# Mutating a helical minibinder against a Fibrobacter STAS domain

The target, a STAS domain-containing protein from Fibrobacter sp.: MSEVDNLALEVTLKNSEDTPLLELTGRIVDADVKKFQRRIEQLYKKKHQQIVVDVSHATFMDSHGLGTIVYYHTLMQKEKRVLVILNANPDRASYLNRLFELTNLDKVLKIVQHL

The starting binder, 70 residues long: SLEEEIEELFDEIEEIVEELMKEDDNPDDLELIKIVLRFYKSFFKKFKDNKEIQETIKEILSSMKAKLKQ

Modelled complex:
Amino acid sequence: MSEVDNLALEVTLKNSEDTPLLELTGRIVDADVKKFQRRIEQLYKKKHQQIVVDVSHATFMDSHGLGTIVYYHTLMQKEKRVLVILNANPDRASYLNRLFELTNLDKVLKIVQHL
Amino acid sequence: SLEEEIEELFDEIEEIVEELMKEDDNPDDLELIKIVLRFYKSFFKKFKDNKEIQETIKEILSSMKAKLKQ
């Protein structure tokens, strides 16, 4: 009975009109990154000025997930569009909070605690 | 060139991390930084023909270098 303990990444689209929000819940790893990649690509191809990726409930992100964020940040920035990373997780010891702080990613990416 | 600047940044950051590991008792954080550097090396190679992505990589590495020097 370990299938529940290995919960796959859930990608939920909210507020799809002018400012779509992709809510990521769980671990952003391996094949599950392709779920994220497919959904963000669909939103990128629509002409949204702003796309929000909510990682507040993500517990881990591998290099492919991080690469996806950097890739779409770069593409959107060139087009004068913005990718916003919403991280409302208050646990400063969490993996993602440590990753963002240690690498100074918030100086390059737009990472906010609230919209 | 932009590629040469990025390669120098990788080398500089790796030197800083190696020195910090000699003096720092918190290897978990430094190991996470090494994992991220390995990722950016692969990412840099994958997108060698994309100047915009290379500029983003340069920004990230420059920011990491500045943080580590503090």
């Amino acid at each position: 009975m370990s299938e529940v303990d290995n919960l796959a990444l859930e990608v939920t689209l909210k507020n799809s009109e002018d400012t779509p929000l992709l809510e990521l819940t769980g671990r952003i790893v391996d094949a599950d990154v392709k779920k994220f990649q497919r959904r963000i690509e669909q939103l990128y191809k629509k002409k949204h000025q702003q796309i929000v990726v909510d990682v507040s409930h993500a517990t881990f992100m591998d290099s492919h997930g991080l690469g996806t964020i950097v890739y779409y940040h770069t593409l959107m920035q060139k087009e004068k569009r913005v990718l916003v990373i919403l991280n409302a997780n208050p646990d400063r010891a969490s993996y993602l909070n440590r990753l963002f702080e240690l690498t100074n990613l918030d100086k390059v990416l737009k990472i906010v605690q609230h919209l | 060139s932009l590629e040469e600047e990025i390669e120098e940044l990788f080398d500089e950051i790796e030197e800083i991390v190696e020195e910090l590991m000699k003096e720092d008792d918190n290897p978990d954080d430094l190991e996470l930084i090494k994992i991220v550097l390995r990722f950016y090396k692969s990412f840099f190679k994958k997108f060698k023909d994309n100047k915009e992505i290379q500029e983003t990589i340069k920004e990230i590495l420059s920011s990491m270098k500045a943080k580590l020097k503090q």

The site is mostly helical, spanning target Ser63 to Lys78 and Tyr95 to Val108, with Asn104 in a loop. The binder faces it with helices 2 and 3. All structures and outcomes here are model predictions, so experiments might show different effects on binding.

Each variant mutates the baseline, the best binder so far, and is compared with it.

## F43V

Q: How does F43V in helix 2 fare?

A: It is strongly disfavored by the calculation. Binder Phe43 rests against target Gly67, Val70 and Tyr71, whereas the valine variant has no reliable pose. Valine is probably too short to cover the space beside the glycine.

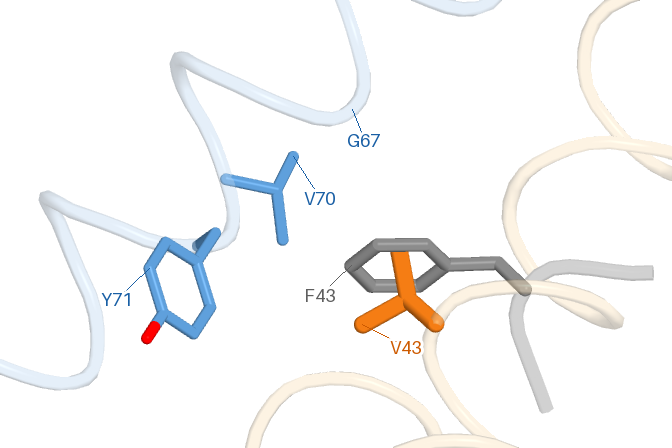
F43V near target Gly67, Val70 and Tyr71, with close-ups showing old side chains in gray, new ones in orange and target residues in blue. Throughout, dashed lines are the polar contacts of just the one model drawn; the text counts only contacts that most of the models share.

## I33L and E59K

Q: What do I33L in helix 2 and E59K in helix 3 do?

A: The calculation favors the pair, which becomes the baseline. Leu33 settles against target Leu102, which Ile33 only grazes. Lys59 keeps the contact with target Val108, and binder Lys67 gains a salt bridge to target Glu101. Either mutation could be responsible.

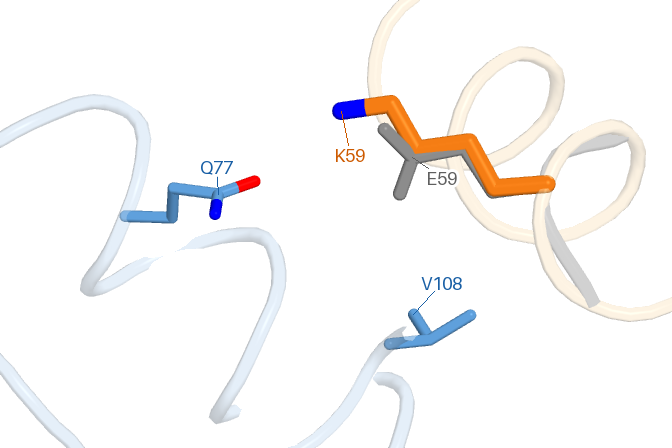
E59K near target Gln77 and Val108.

## L32A and T56I

Q: What follows from L32A with T56I?

A: This variant is heavily disfavored and cannot be placed with confidence. Alanine shortens the side chain touching target Tyr95, Leu99 and Leu102, while isoleucine lacks the hydroxyl through which Thr56 can hydrogen-bond to target Thr74. Either loss might matter.

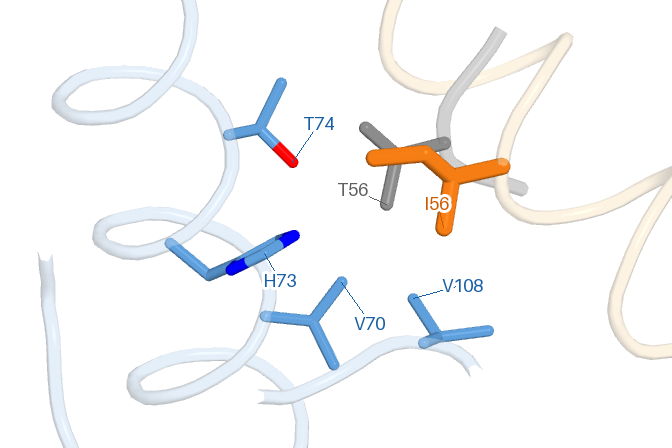
T56I near target Val70, His73, Thr74 and Val108.

## D28E

Q: Does D28E make a difference?

A: The calculation is essentially indifferent. Asp28 only brushes target Arg98, and the longer glutamate finds no lasting partner.

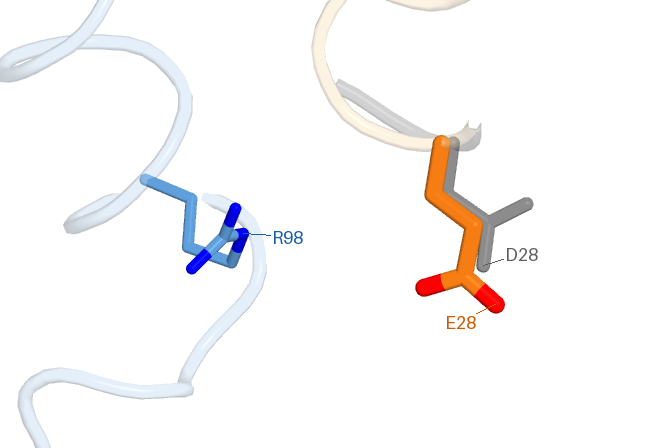
D28E near target Arg98.

## D29K and K59R

Q: How are D29K and K59R received?

A: Together they are sharply disfavored. Lys29 still touches target Leu102 but loses the salt bridge to target Arg98, and like charges plausibly repel. Arg59 keeps its contact with target Val108, while binder Lys67 loses its bridge to target Glu101. The charge reversal is the likelier cause, though it is not isolated.

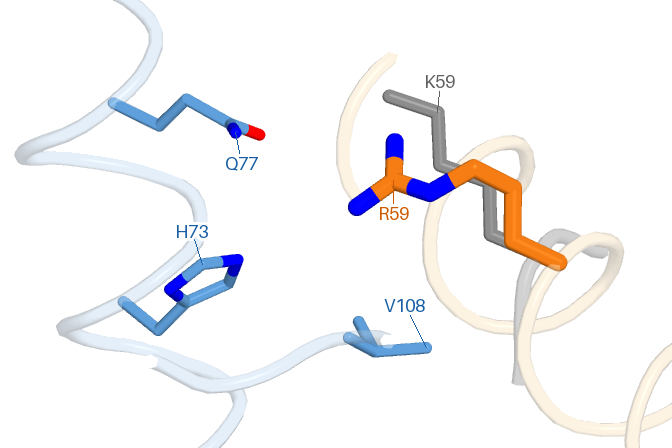
K59R near target His73, Gln77 and Val108.

## S63A

Q: What happens with S63A in helix 3?

A: It is favored by the calculation and carried forward. Of the binder serine's hydrogen bonds to target Asn104, only the one from its backbone survives, and binder Lys67 loses one to target Glu101. Ala63, however, now leans on target Lys107. That packing, or alanine's preference for helices, may outweigh the losses.

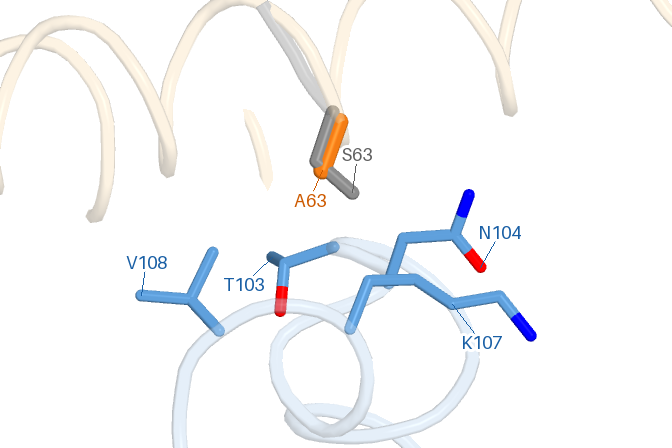
S63A near target Thr103, Asn104, Lys107 and Val108.

## D29F and L32A

Q: How does D29F fare alongside L32A?

A: The calculation strongly disfavors them. Phe29 lies against target Arg98 and Leu102 but cannot form a salt bridge. Ala32 keeps target Tyr95 while losing Arg98, Leu99 and Leu102, and binder Val36 leaves target Thr103. The new ring apparently cannot compensate.

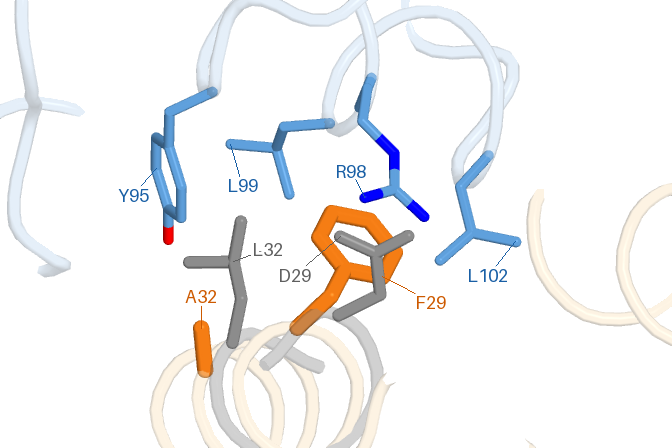
D29F and L32A near target Tyr95, Arg98, Leu99 and Leu102, with the old binder overlaid on the new pose.

## I53K

Q: What does I53K in helix 3 do?

A: It is disfavored by a wide margin, and no dependable pose emerges. Ile53 sits against target Tyr71 and Thr74, where a charged lysine would probably give up water without gaining a partner.

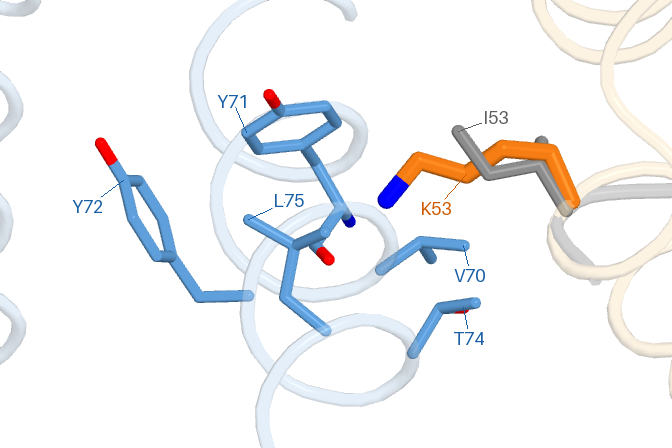
I53K overlaid on the earlier pose, near target Tyr71, Thr74 and Leu75.

## F47H and A63Q

Q: What comes of F47H with A63Q?

A: The pair is neither favored nor disfavored, so the baseline stands. His47 preserves a ring against target Tyr71. Gln63 keeps the contacts with target Asn104 and Lys107 and adds Val108, while binder Val36 loses target Thr103. Both mutations may be tolerated, or their effects may cancel.

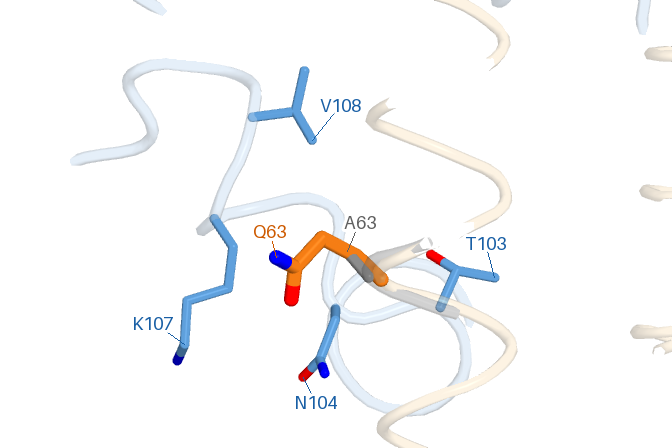
A63Q near target Thr103, Asn104, Lys107 and Val108.

## F43H

Q: And F43H?

A: The calculation disfavors it heavily. His43 retains target Gly67 but loses Val70. Taken with F43V, this suggests that the position needs a side chain both large and nonpolar.

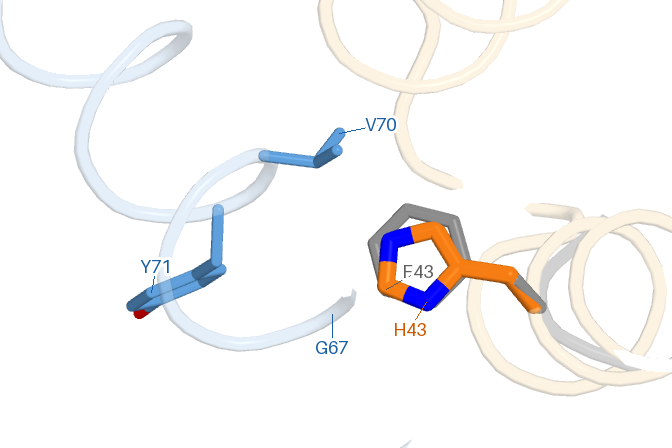
F43H near target Gly67, Val70 and Tyr71.

## F47D and E52D

Q: How do F47D and E52D fare together?

A: They are disfavored. Asp47 no longer holds target Tyr71, and binder Ala63 slips off target Lys107. Asp52 keeps the salt bridge to target Lys78, so the missing ring is the more plausible cause.

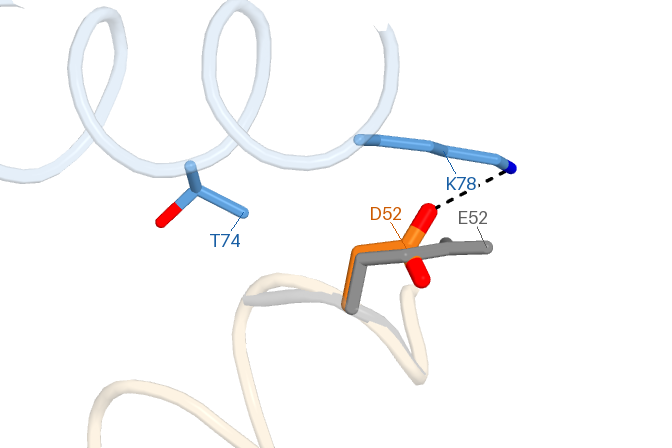
E52D near target Thr74 and Lys78.

## L32I and E52D

Q: What about L32I with E52D?

A: Favored by the calculation, this pair forms the new baseline. Ile32 gives up target Arg98 but keeps Tyr95, Leu99 and Leu102, and binder Val36 now reaches target Leu99. Asp52 still pairs with target Lys78. Snugger hydrophobic packing may explain the gain, but neither mutation is tested alone.

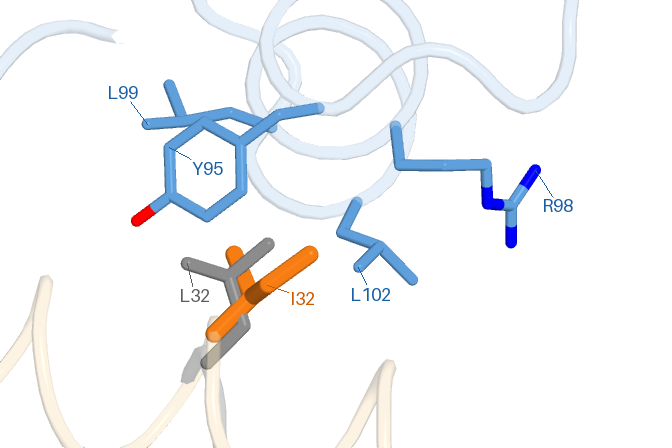
L32I near target Tyr95, Arg98, Leu99 and Leu102.

## D28E and M64F

Q: What is the effect of D28E with M64F?

A: The calculation shows no real preference. Phe64 rests on target Thr103, which methionine only skims, and binder Lys67 gains target Leu102. Glu28 stays unengaged. The extra contacts bring no predicted advantage.

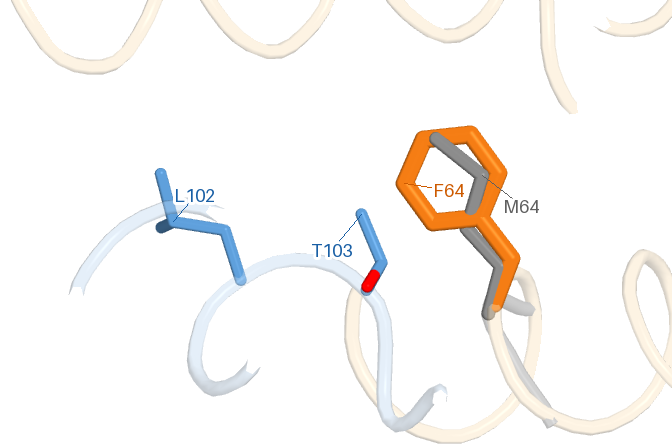
M64F near target Leu102 and Thr103.

## I35M and I53K

Q: How does I35M fare with I53K?

A: The combination is strongly disfavored, with no trustworthy pose. Ile35 hardly meets target Tyr95, whereas Ile53 lies against target Tyr71 and Thr74. The earlier I53K result points toward the lysine.

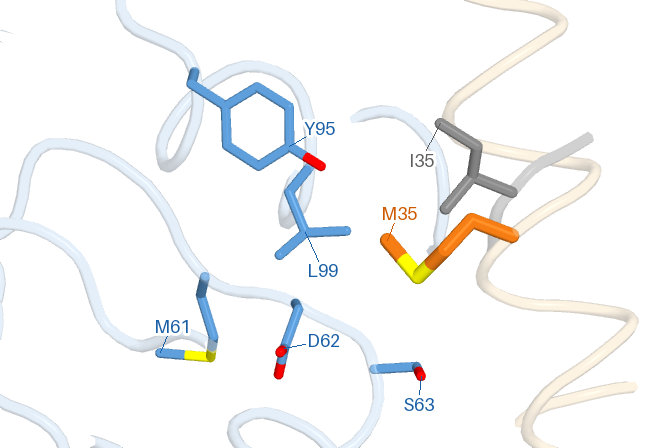
I35M near target Met61, Tyr95 and Leu99.

## I53K

Q: What does I53K alone do on this baseline?

A: Again the calculation disfavors it sharply and finds no reliable pose. Replacing the isoleucine against target Tyr71 and Thr74 is enough, without I35M.

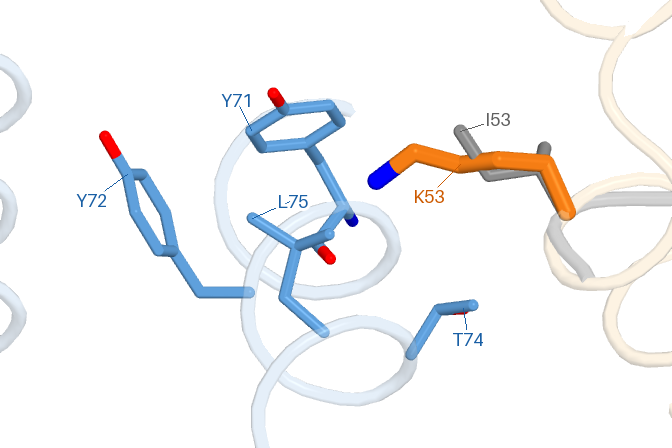
I53K overlaid on the earlier pose, near target Tyr71, Tyr72, Thr74 and Leu75.

## D28E and I35M

Q: What results from D28E with I35M?

A: The calculation rates them about level with the baseline. Met35 only brushes target Met61, Tyr95 and Leu99, and Glu28 has no stable contact. Both positions seem peripheral.

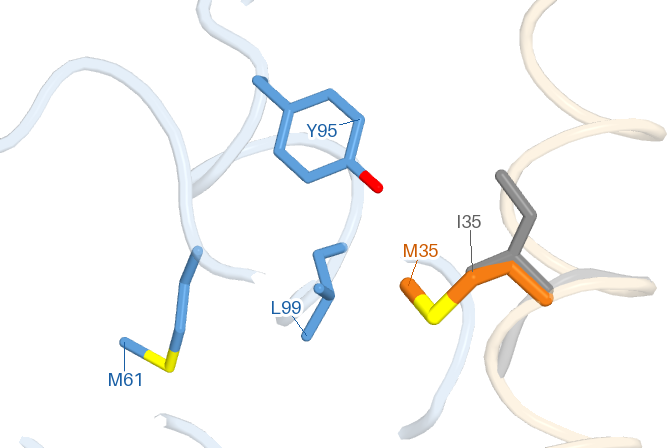
I35M near target Met61, Tyr95 and Leu99.

## D28E and I53K

Q: How does D28E fare with I53K?

A: The pair is disfavored, though less severely than I53K alone. Lys53 does lie against target Tyr71 and Thr74, apparently a poorer fit than isoleucine. Binder Phe39 gains target Val70, while binder Phe43 loses target Gly67. Since Glu28 has no steady partner, the contacts do not explain the smaller penalty.

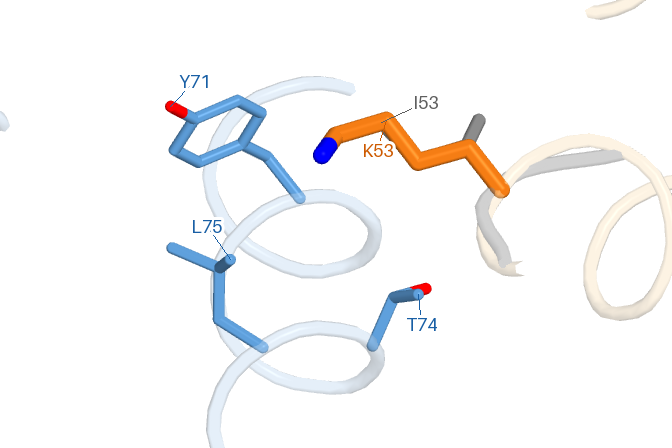
I53K near target Tyr71, Thr74 and Leu75.

## D28E

Q: What does D28E alone do on this baseline?

A: It is neither favored nor disfavored. Neither acid at position 28 keeps hold of the target.

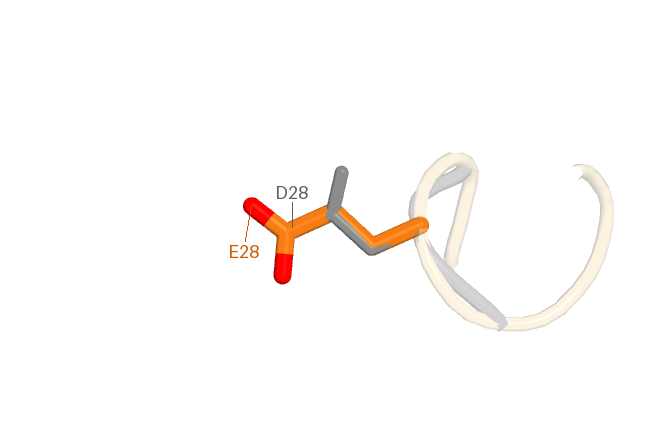
D28E, with no target residue close enough to draw.

## F47I

Q: What happens with F47I in helix 2?

A: It is strongly disfavored by the calculation. Ile47 and binder Phe43 both lose target Tyr71, and binder Ala63 stops packing against target Asn104. Histidine keeps the tyrosine contact where aspartate and isoleucine do not, suggesting that a flat ring matters more here than hydrophobicity.

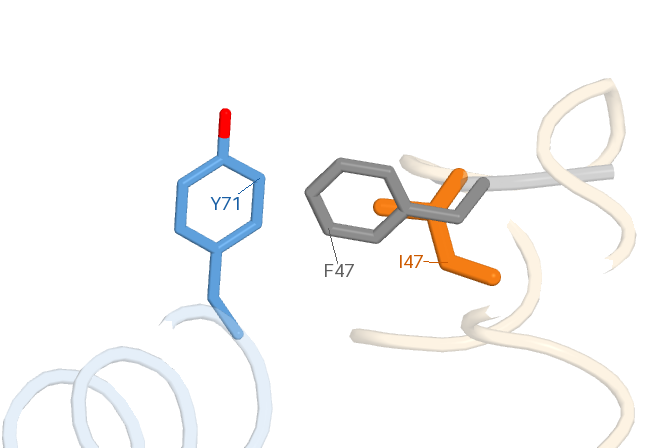
F47I near target Tyr71.

## The resulting design

The best design carries L32I, I33L, E52D, E59K and S63A. The calculation strongly favors it over the start and models its interface confidently.

Its sequence: SLEEEIEELFDEIEEIVEELMKEDDNPDDLEILKIVLRFYKSFFKKFKDNKDIQETIKKILSAMKAKLKQ

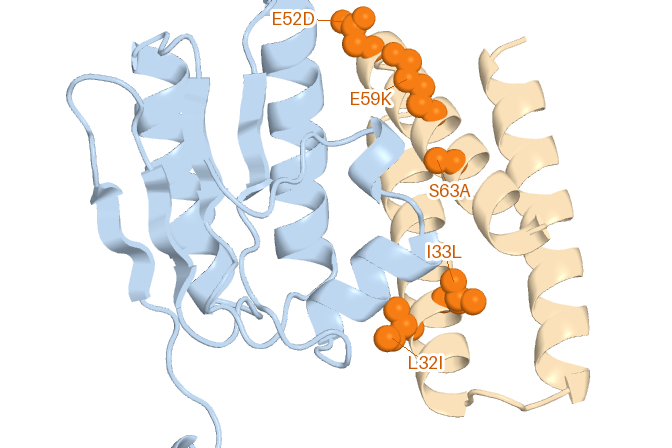
The final complex, with the target pale blue, the binder pale orange and side chains that differ from the start as orange spheres.

## What this target wants

The predictions favor nonpolar packing on two target patches. Around target Gly67, Val70, Tyr71 and Thr74, the binder does best with phenylalanine at 43, a ring at 47 and isoleucine at 53. Target Tyr95, Leu99 and Leu102 suit a bulky aliphatic side chain at binder position 32, supported by Leu33 and Val36. Binder Phe39 and Ile60 also pack against the target but, like Val36, are never varied.

The favored designs keep binder Asp29 opposite target Arg98, an acid at 52 opposite target Lys78, and binder Thr56 bonded to target Thr74, although none of these is tested alone. Alanine is preferred to serine at binder position 63, while the mutations tried at 28, 35 and 64 change little.

The predictions argue against valine or histidine at binder position 43, losing the ring at 47, and lysine at 53. On evidence from paired mutations only, they also discourage alanine at 32 and removing the acid at 29.